Interviewer: The target is a cytosolic protein from Planococcaceae, and the sequence shown may be only one domain of it: MKLINWSYAKRYNIKATFDEFPHVVVLFRQIGGYYFIYSMKGLTPEHVPGRREYVQMEYLLNKELGQLDAYLRRKSR
The binder is a nanobody, and this is the starting design: QVQLVESGGGLVQAGGSLTLSCVASGRTSSIYAMGWFRQAPGKEREFVAAIYRSDGSTNYADSVKGRFTISRDDAKNTVYLQMNSLKPEETAVYYCAALMPFPYHGAALLQWYWGQGTQVTVSS

Co-folded model of the target and the binder:
Amino acid sequence: MKLINWSYAKRYNIKATFDEFPHVVVLFRQIGGYYFIYSMKGLTPEHVPGRREYVQMEYLLNKELGQLDAYLRRKSR
Amino acid sequence: QVQLVESGGGLVQAGGSLTLSCVASGRTSSIYAMGWFRQAPGKEREFVAAIYRSDGSTNYADSVKGRFTISRDDAKNTVYLQMNSLKPEETAVYYCAALMPFPYHGAALLQWYWGQGTQVTVSS
Repeated sequence: MKLINWSYAKRYNIKATFDEFPHVVVLFRQIGGYYFIYSMKGLTPEHVPGRREYVQMEYLLNKELGQLDAYLRRKSR
Repeated sequence: QVQLVESGGGLVQAGGSLTLSCVASGRTSSIYAMGWFRQAPGKEREFVAAIYRSDGSTNYADSVKGRFTISRDDAKNTVYLQMNSLKPEETAVYYCAALMPFPYHGAALLQWYWGQGTQVTVSS
């Protein structure tokens, strides 16, 4: 899975697209210095991400934005 | 959570018809859609059909359009898959699936939940 594109959205949220889900816009919001998925647009029944893909999307975005350490520390708490 | 129980699988001749049923139980009020996937030996699970709870709209894989019909009975939390003009390559385990939210950081993301599957075998 690769992060294709991202941009800031309203209220400092981020929208991003990923190569394995080309028609889906993934919406992220920030908590505690890292980003997590809160919504998706353009989801179709044949292309619903599994839990592993959701975590991979979060990993890729937080890495891109320099927040990977904060993101990884959320699991140890 | 939710349990999905498929029935109606079996052996059918090519060109024949079969009706699959799936009964949902548990937290069924959270179901956004129900559907069917199938997995042939040595292949990945593939989408067949879905029906949305809110408006009853349907979605079908291209390979089954015009031959398969998904329907529902909301009072029984049951979905049906009518399969007509069956082909030998449609031999597979057919899985009922429910599209439901799961909690994630105060949000609800959608995920498919799966039944155990029912075998459909189409003989030539």
Every structure and every binding outcome discussed here is computed by a model; none of it has been measured in a laboratory. Round 1 makes one substitution, L109F. How does it do?

Designer: It scores below the starting design, so the start remains the reference. Counting sequentially along the chain, L109 sits in CDR3, where it rests against the target's I37 and Y54. With F109 the model no longer settles on a binding pose it trusts, so there are no new contacts to read. One possible reason is size: phenylalanine is bulkier than leucine and may not fit the same space.

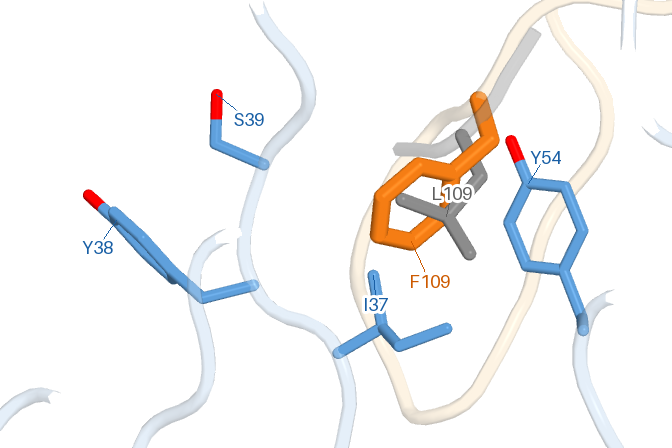
L109F in close-up, with the old side chain in gray, the new one in orange and the target's I37, Y38, S39 and Y54 in blue. The close-ups each come from a single predicted structure, whose polar contacts are dashed; the text goes by what most predictions agree on, which may be fewer bonds.

Interviewer: Round 2 moves to another CDR3 position, with Y104R. What changes?

Designer: Computed binding stays about level, and the reference is kept. Y104 hydrogen-bonds to the target's E58 and also lies against it. R104 replaces that with a salt bridge to the same residue, as expected when a positive side chain meets a negative one. The likely reading is that one good partner for E58 has been exchanged for another. The nanobody's N59 also picks up contact with the target's P45, with no visible benefit to the prediction.

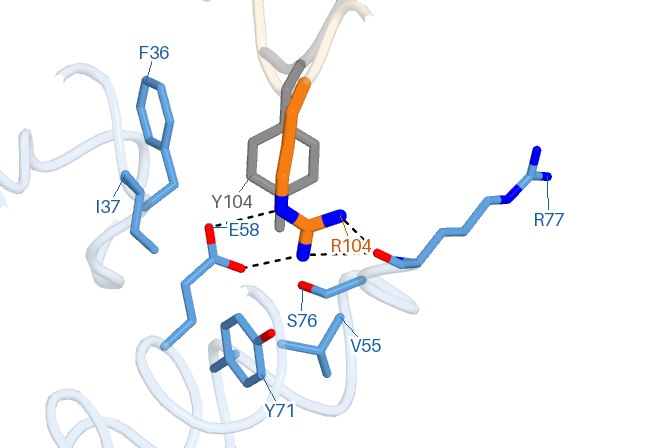
Y104R beside the target's E58, with F36, I37, V55, Y71, S76 and R77 also drawn.

Interviewer: Round 3 is W112I, near the end of CDR3. What does the model make of it?

Designer: The modelled interface deteriorates badly, and the substitution is dropped. W112 does two jobs in the reference: its side chain hydrogen-bonds to the backbone of the target's P45, and it packs against P45 and V48. Isoleucine is greasy enough to pack, but its side chain can't form a hydrogen bond, which may be part of the loss. No trustworthy pose emerges with I112.

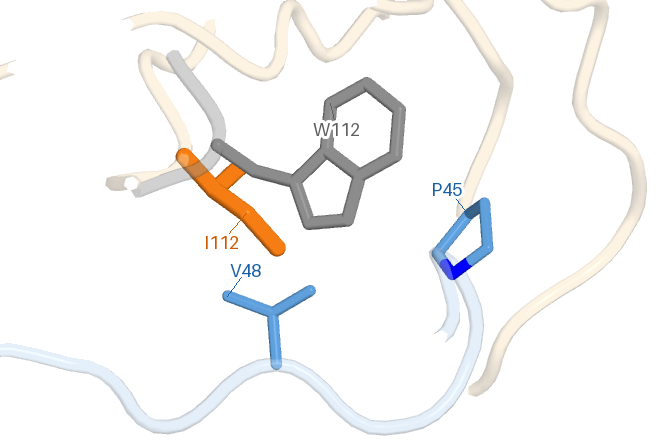
W112I in close-up, with the target's P45 and V48.

Interviewer: In round 4 the substitution is L99T, at the start of CDR3. Is the position tolerant?

Designer: Not of threonine: L99T is predicted to weaken binding severely, and the reference stands. L99 has a single partner, the target's V48, and the contact is purely hydrophobic. Threonine is smaller and more polar, so it probably offers V48 a poorer surface. The model can't place the variant with confidence.

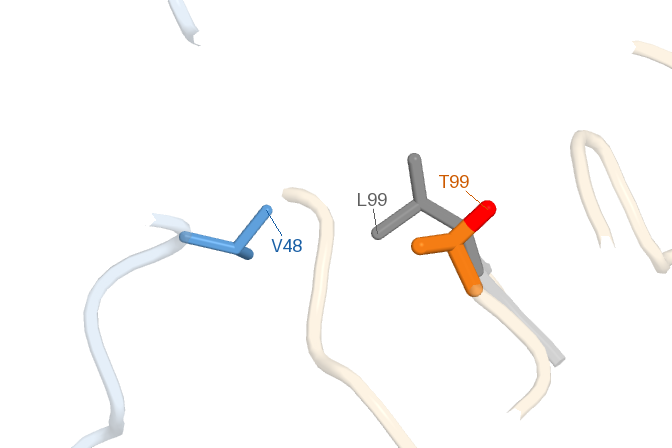
L99T in close-up, facing the target's V48.

Interviewer: Round 5 returns to position 109 with L109R. How does a charged residue fare there?

Designer: It underperforms in silico by a wide margin, and the reference is unchanged. L109's neighbors on the target are I37 and Y54, neither of which carries a charge to pair with arginine. Burying a long, positive side chain against them is probably unfavorable. As with F109, the predicted pose is not one to rely on.

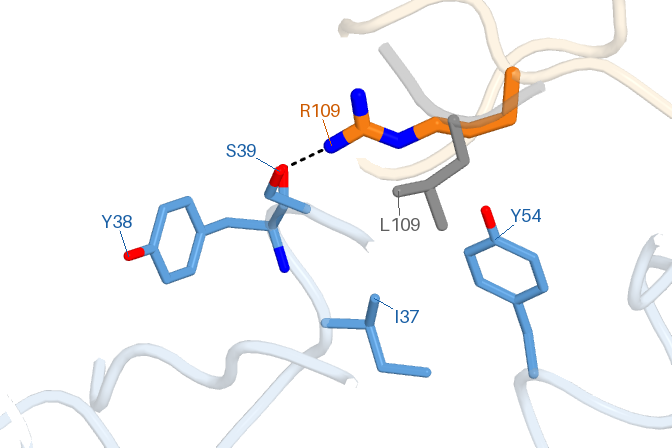
L109R in close-up, with the target's I37, Y38, S39 and Y54.

Interviewer: Round 6 tries W112Y, one aromatic residue for another. What is the result?

Designer: The modelled interface improves, and the design carrying Y112 becomes the reference. The contact list for this residue doesn't change: Y112 still hydrogen-bonds to the backbone of the target's P45 and still packs against P45 and V48. Tyrosine keeps both the aromatic ring and the ability to hydrogen-bond. That explains why it is tolerated, but the contacts don't show why it should be better.

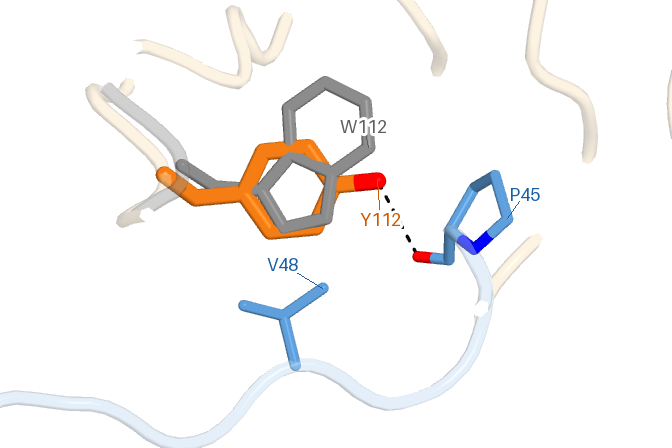
W112Y in close-up, with the target's P45 and V48.

Interviewer: Round 7 puts a proline next door, with Q111P. What follows?

Designer: Computed binding goes down sharply, and Q111 is retained. This glutamine has only glancing contact with the target's V48 and R51, so lost contacts alone are a thin explanation. Proline restricts the backbone, and it may be disturbing the shape of CDR3, whose neighboring residues do much of the touching. The model offers no dependable pose for P111.

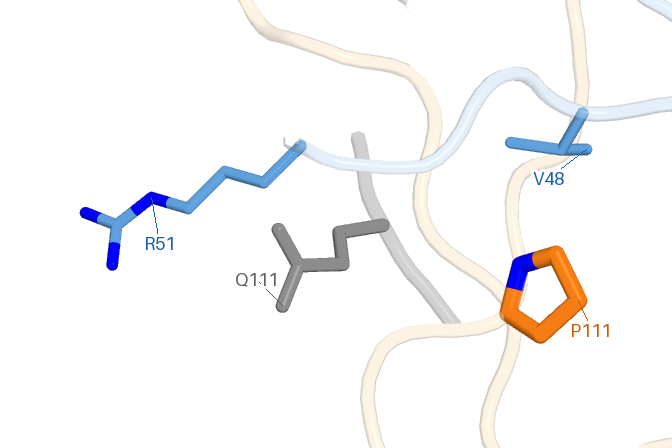
Q111P laid onto the earlier design's pose, near the target's V48 and R51.

Interviewer: Round 8 repeats L109F, now on the reference that carries Y112. Does the new background matter?

Designer: It doesn't rescue the substitution, which scores far below the reference and is set aside. This time the pose is readable. L109 touches the target's I37, Y38 and Y54; F109 keeps all three and adds S39, while the nanobody's Y104 gains contact with Y54. In exchange, A107 loses its contact with the target's Y38, and the backbone of H105 loses a hydrogen bond to R29. The bulkier ring may be pushing its neighbors in the loop out of place.

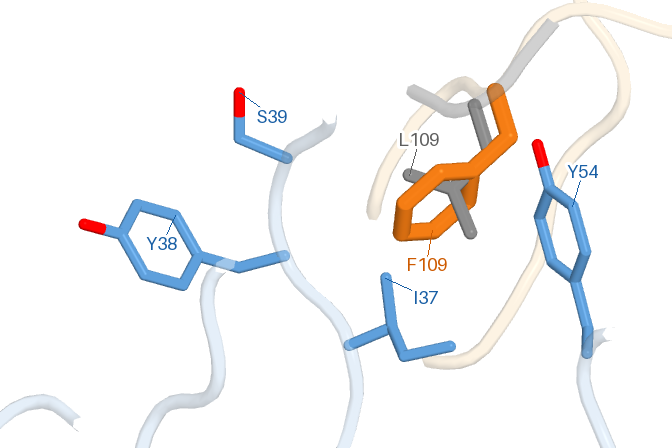
L109F on the Y112 background, with the target's I37, Y38, S39 and Y54.

Interviewer: Round 9 has Q111E, at the position where proline was tried. How does glutamate compare?

Designer: It outperforms the reference in silico and is carried forward, so the reference now holds Y112 and E111. Q111 only grazed the target's V48 and R51. E111 packs against R51 and forms a salt bridge with it. Opposite charges attract, and that new pairing is the likely source of the predicted gain.

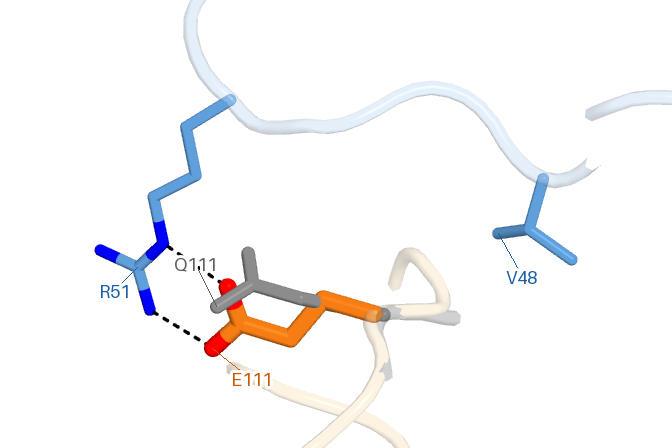
Q111E in close-up, with the target's V48 and R51.

Interviewer: Round 10 combines two substitutions, H105N + Y112W, the second restoring the starting tryptophan. What do they do together?

Designer: Together they are predicted to weaken binding by a large amount, and neither is kept. N105 still packs against the target's F36, but the backbone hydrogen bond from position 105 to R29 disappears. W112 makes the same contacts with P45 and V48 that Y112 made. Elsewhere, L109 loses touch with Y38. Tyrosine had already scored above tryptophan at 112, so the reversal may contribute, but the pair can't be divided into separate effects.

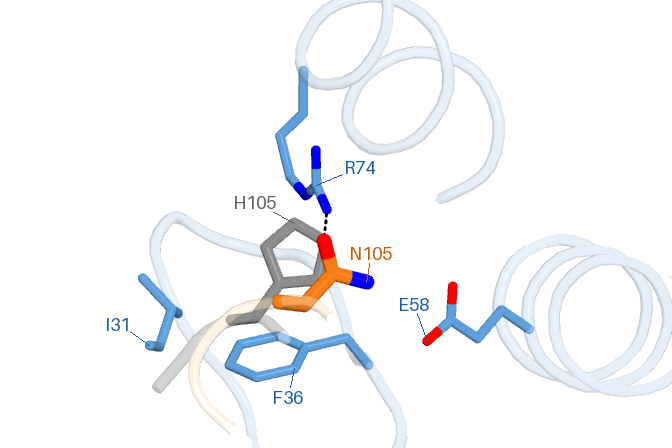
The H105N half of the pair, with the target's I31, F36, E58 and R74.

Interviewer: Round 11 is another pair, A33D + L109H. A33 is in CDR1. What happens?

Designer: The modelled interface deteriorates heavily, and the reference stays put. A33 has no lasting contact with the target, whereas L109 sits among I37, Y38 and Y54. Histidine is more polar than leucine, which may suit that patch less well. Still, A33D was never tried alone, so the blame can't be assigned, and the model has no firm pose for the double variant.

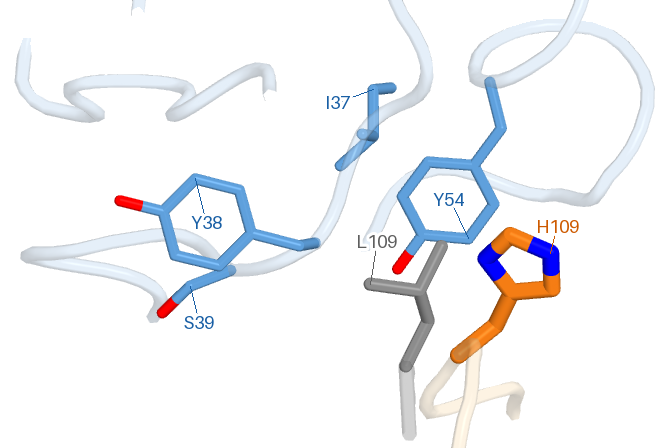
The L109H half of the pair, laid onto the earlier design's pose, with the target's I37, Y38, S39 and Y54.

Interviewer: Round 12 goes to CDR2 with A50I. Does a larger side chain help?

Designer: No, it scores below the reference and isn't adopted. Both A50 and I50 pack against the target's P45. Around them, Y52 lets go of P45 while N59 takes hold of it. The contacts roughly balance, so they don't account for the drop; the extra bulk may simply crowd this part of CDR2.

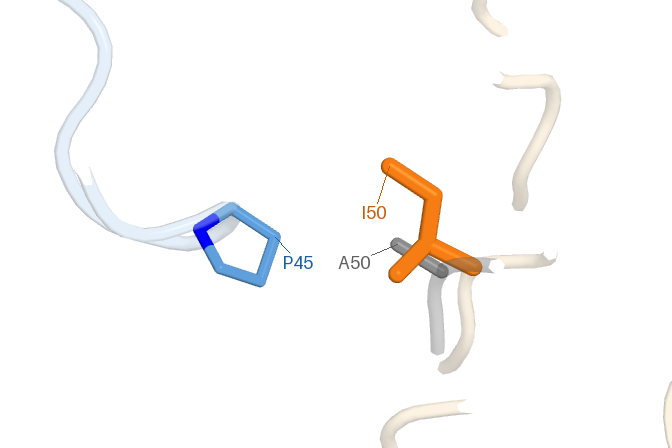
A50I in close-up, beside the target's P45.

Interviewer: Round 13 is A108P, back in CDR3. What does the model say?

Designer: Computed binding goes down, and A108 stays. The alanine only brushes the target's Y38, and P108 has no steady contact at all. So little contact is lost that proline's stiffening of the loop is a reasonable suspect, though the contacts don't prove it.

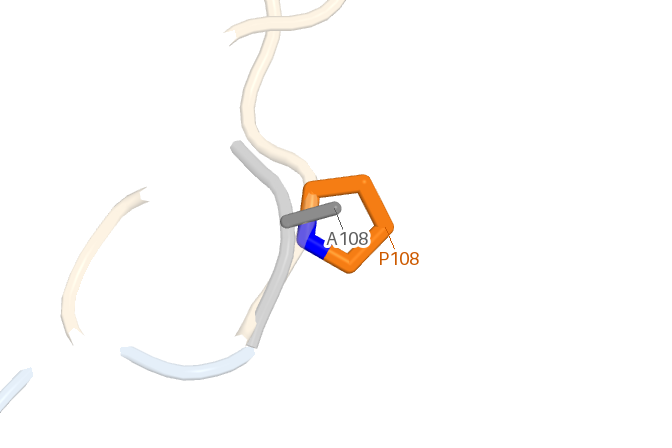
A108P in close-up, where no target residue lies near enough to be drawn.

Interviewer: Round 14 adds a single hydroxyl, with F102Y. Is that noticeable?

Designer: Yes, it underperforms the reference in silico, and F102 is retained. The phenylalanine packs against the target's R51 and Y54; Y102 keeps R51 but loses Y54. The added polar group may fit less comfortably here, and the missing contact with Y54 agrees with the lower prediction.

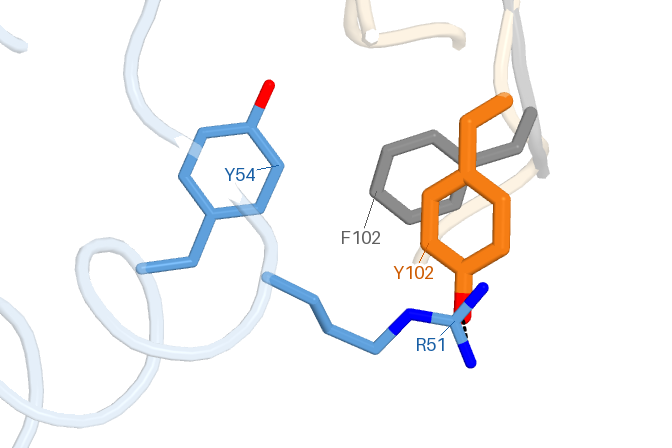
F102Y in close-up, with the target's R51 and Y54.

Interviewer: Round 15 joins P103R + Y104N. How does the pair come out?

Designer: The pair is predicted to strengthen binding, and both substitutions enter the reference. Neither P103 nor R103 touches the target steadily. N104 keeps a hydrogen bond to E58 and adds one to the backbone of I37, which its small polar side chain is suited to make. H105 now packs against and hydrogen-bonds to Y34, though its backbone gives up the bond to R29. The new contacts point toward N104, but R103 was not tested separately, so the credit stays shared.

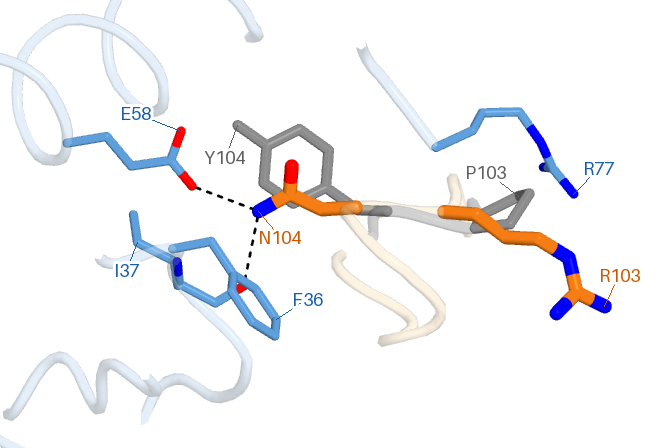
P103R + Y104N in close-up, with the target's F36, I37, E58 and R77.

Interviewer: Round 16 is Y52R, in CDR2. What does it do?

Designer: Almost nothing: computed binding is about even, and the reference keeps Y52. That tyrosine packs against the target's P45, while R52 finds no steady partner, and A50 loses its contact with P45 as well. The prediction barely moves despite this, which suggests these CDR2 contacts contribute little.

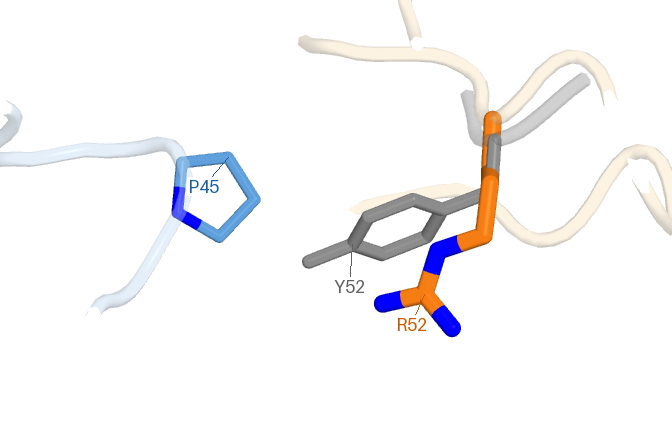
Y52R in close-up, beside the target's P45.

Interviewer: Which design stands at the end?

Designer: The reference from round 15, carrying P103R, Y104N, Q111E and W112Y. It scores far above the starting design, and its predicted interface is a confident one. Its sequence is: QVQLVESGGGLVQAGGSLTLSCVASGRTSSIYAMGWFRQAPGKEREFVAAIYRSDGSTNYADSVKGRFTISRDDAKNTVYLQMNSLKPEETAVYYCAALMPFRNHGAALLEYYWGQGTQVTVSS

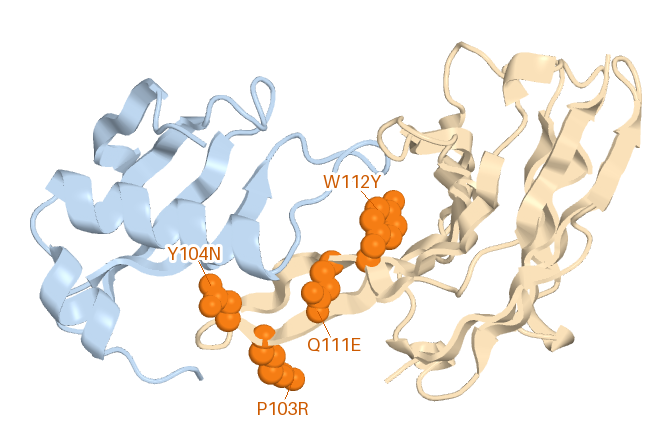
The whole final complex, with the target in pale blue, the nanobody in pale orange and the four changed side chains as orange spheres.

Interviewer: What does this target want from a binder?

Designer: The predictions favor a CDR3 that matches greasy with greasy and charge with charge. Leucine suits 99, against the target's V48, and 109, against I37 and Y54. At 109, phenylalanine and arginine both score lower, and histidine does so alongside A33D. Position 102 prefers phenylalanine to tyrosine, facing R51 and Y54.

Position 112 calls for an aromatic side chain that can also hydrogen-bond to the backbone of P45: tyrosine is favored over tryptophan, and isoleucine fares badly. Position 111 rewards a negative charge that can pair with R51. Position 104 wants a polar partner for E58; tyrosine and arginine come out level, and asparagine does better, though only in company with P103R. H105 is worth keeping, with the caution that its one replacement was tested together with Y112W.

In CDR2, position 50 favors a small residue, while 52 looks forgiving. The things to avoid are proline at 108 or 111, and bulk or charge at 109.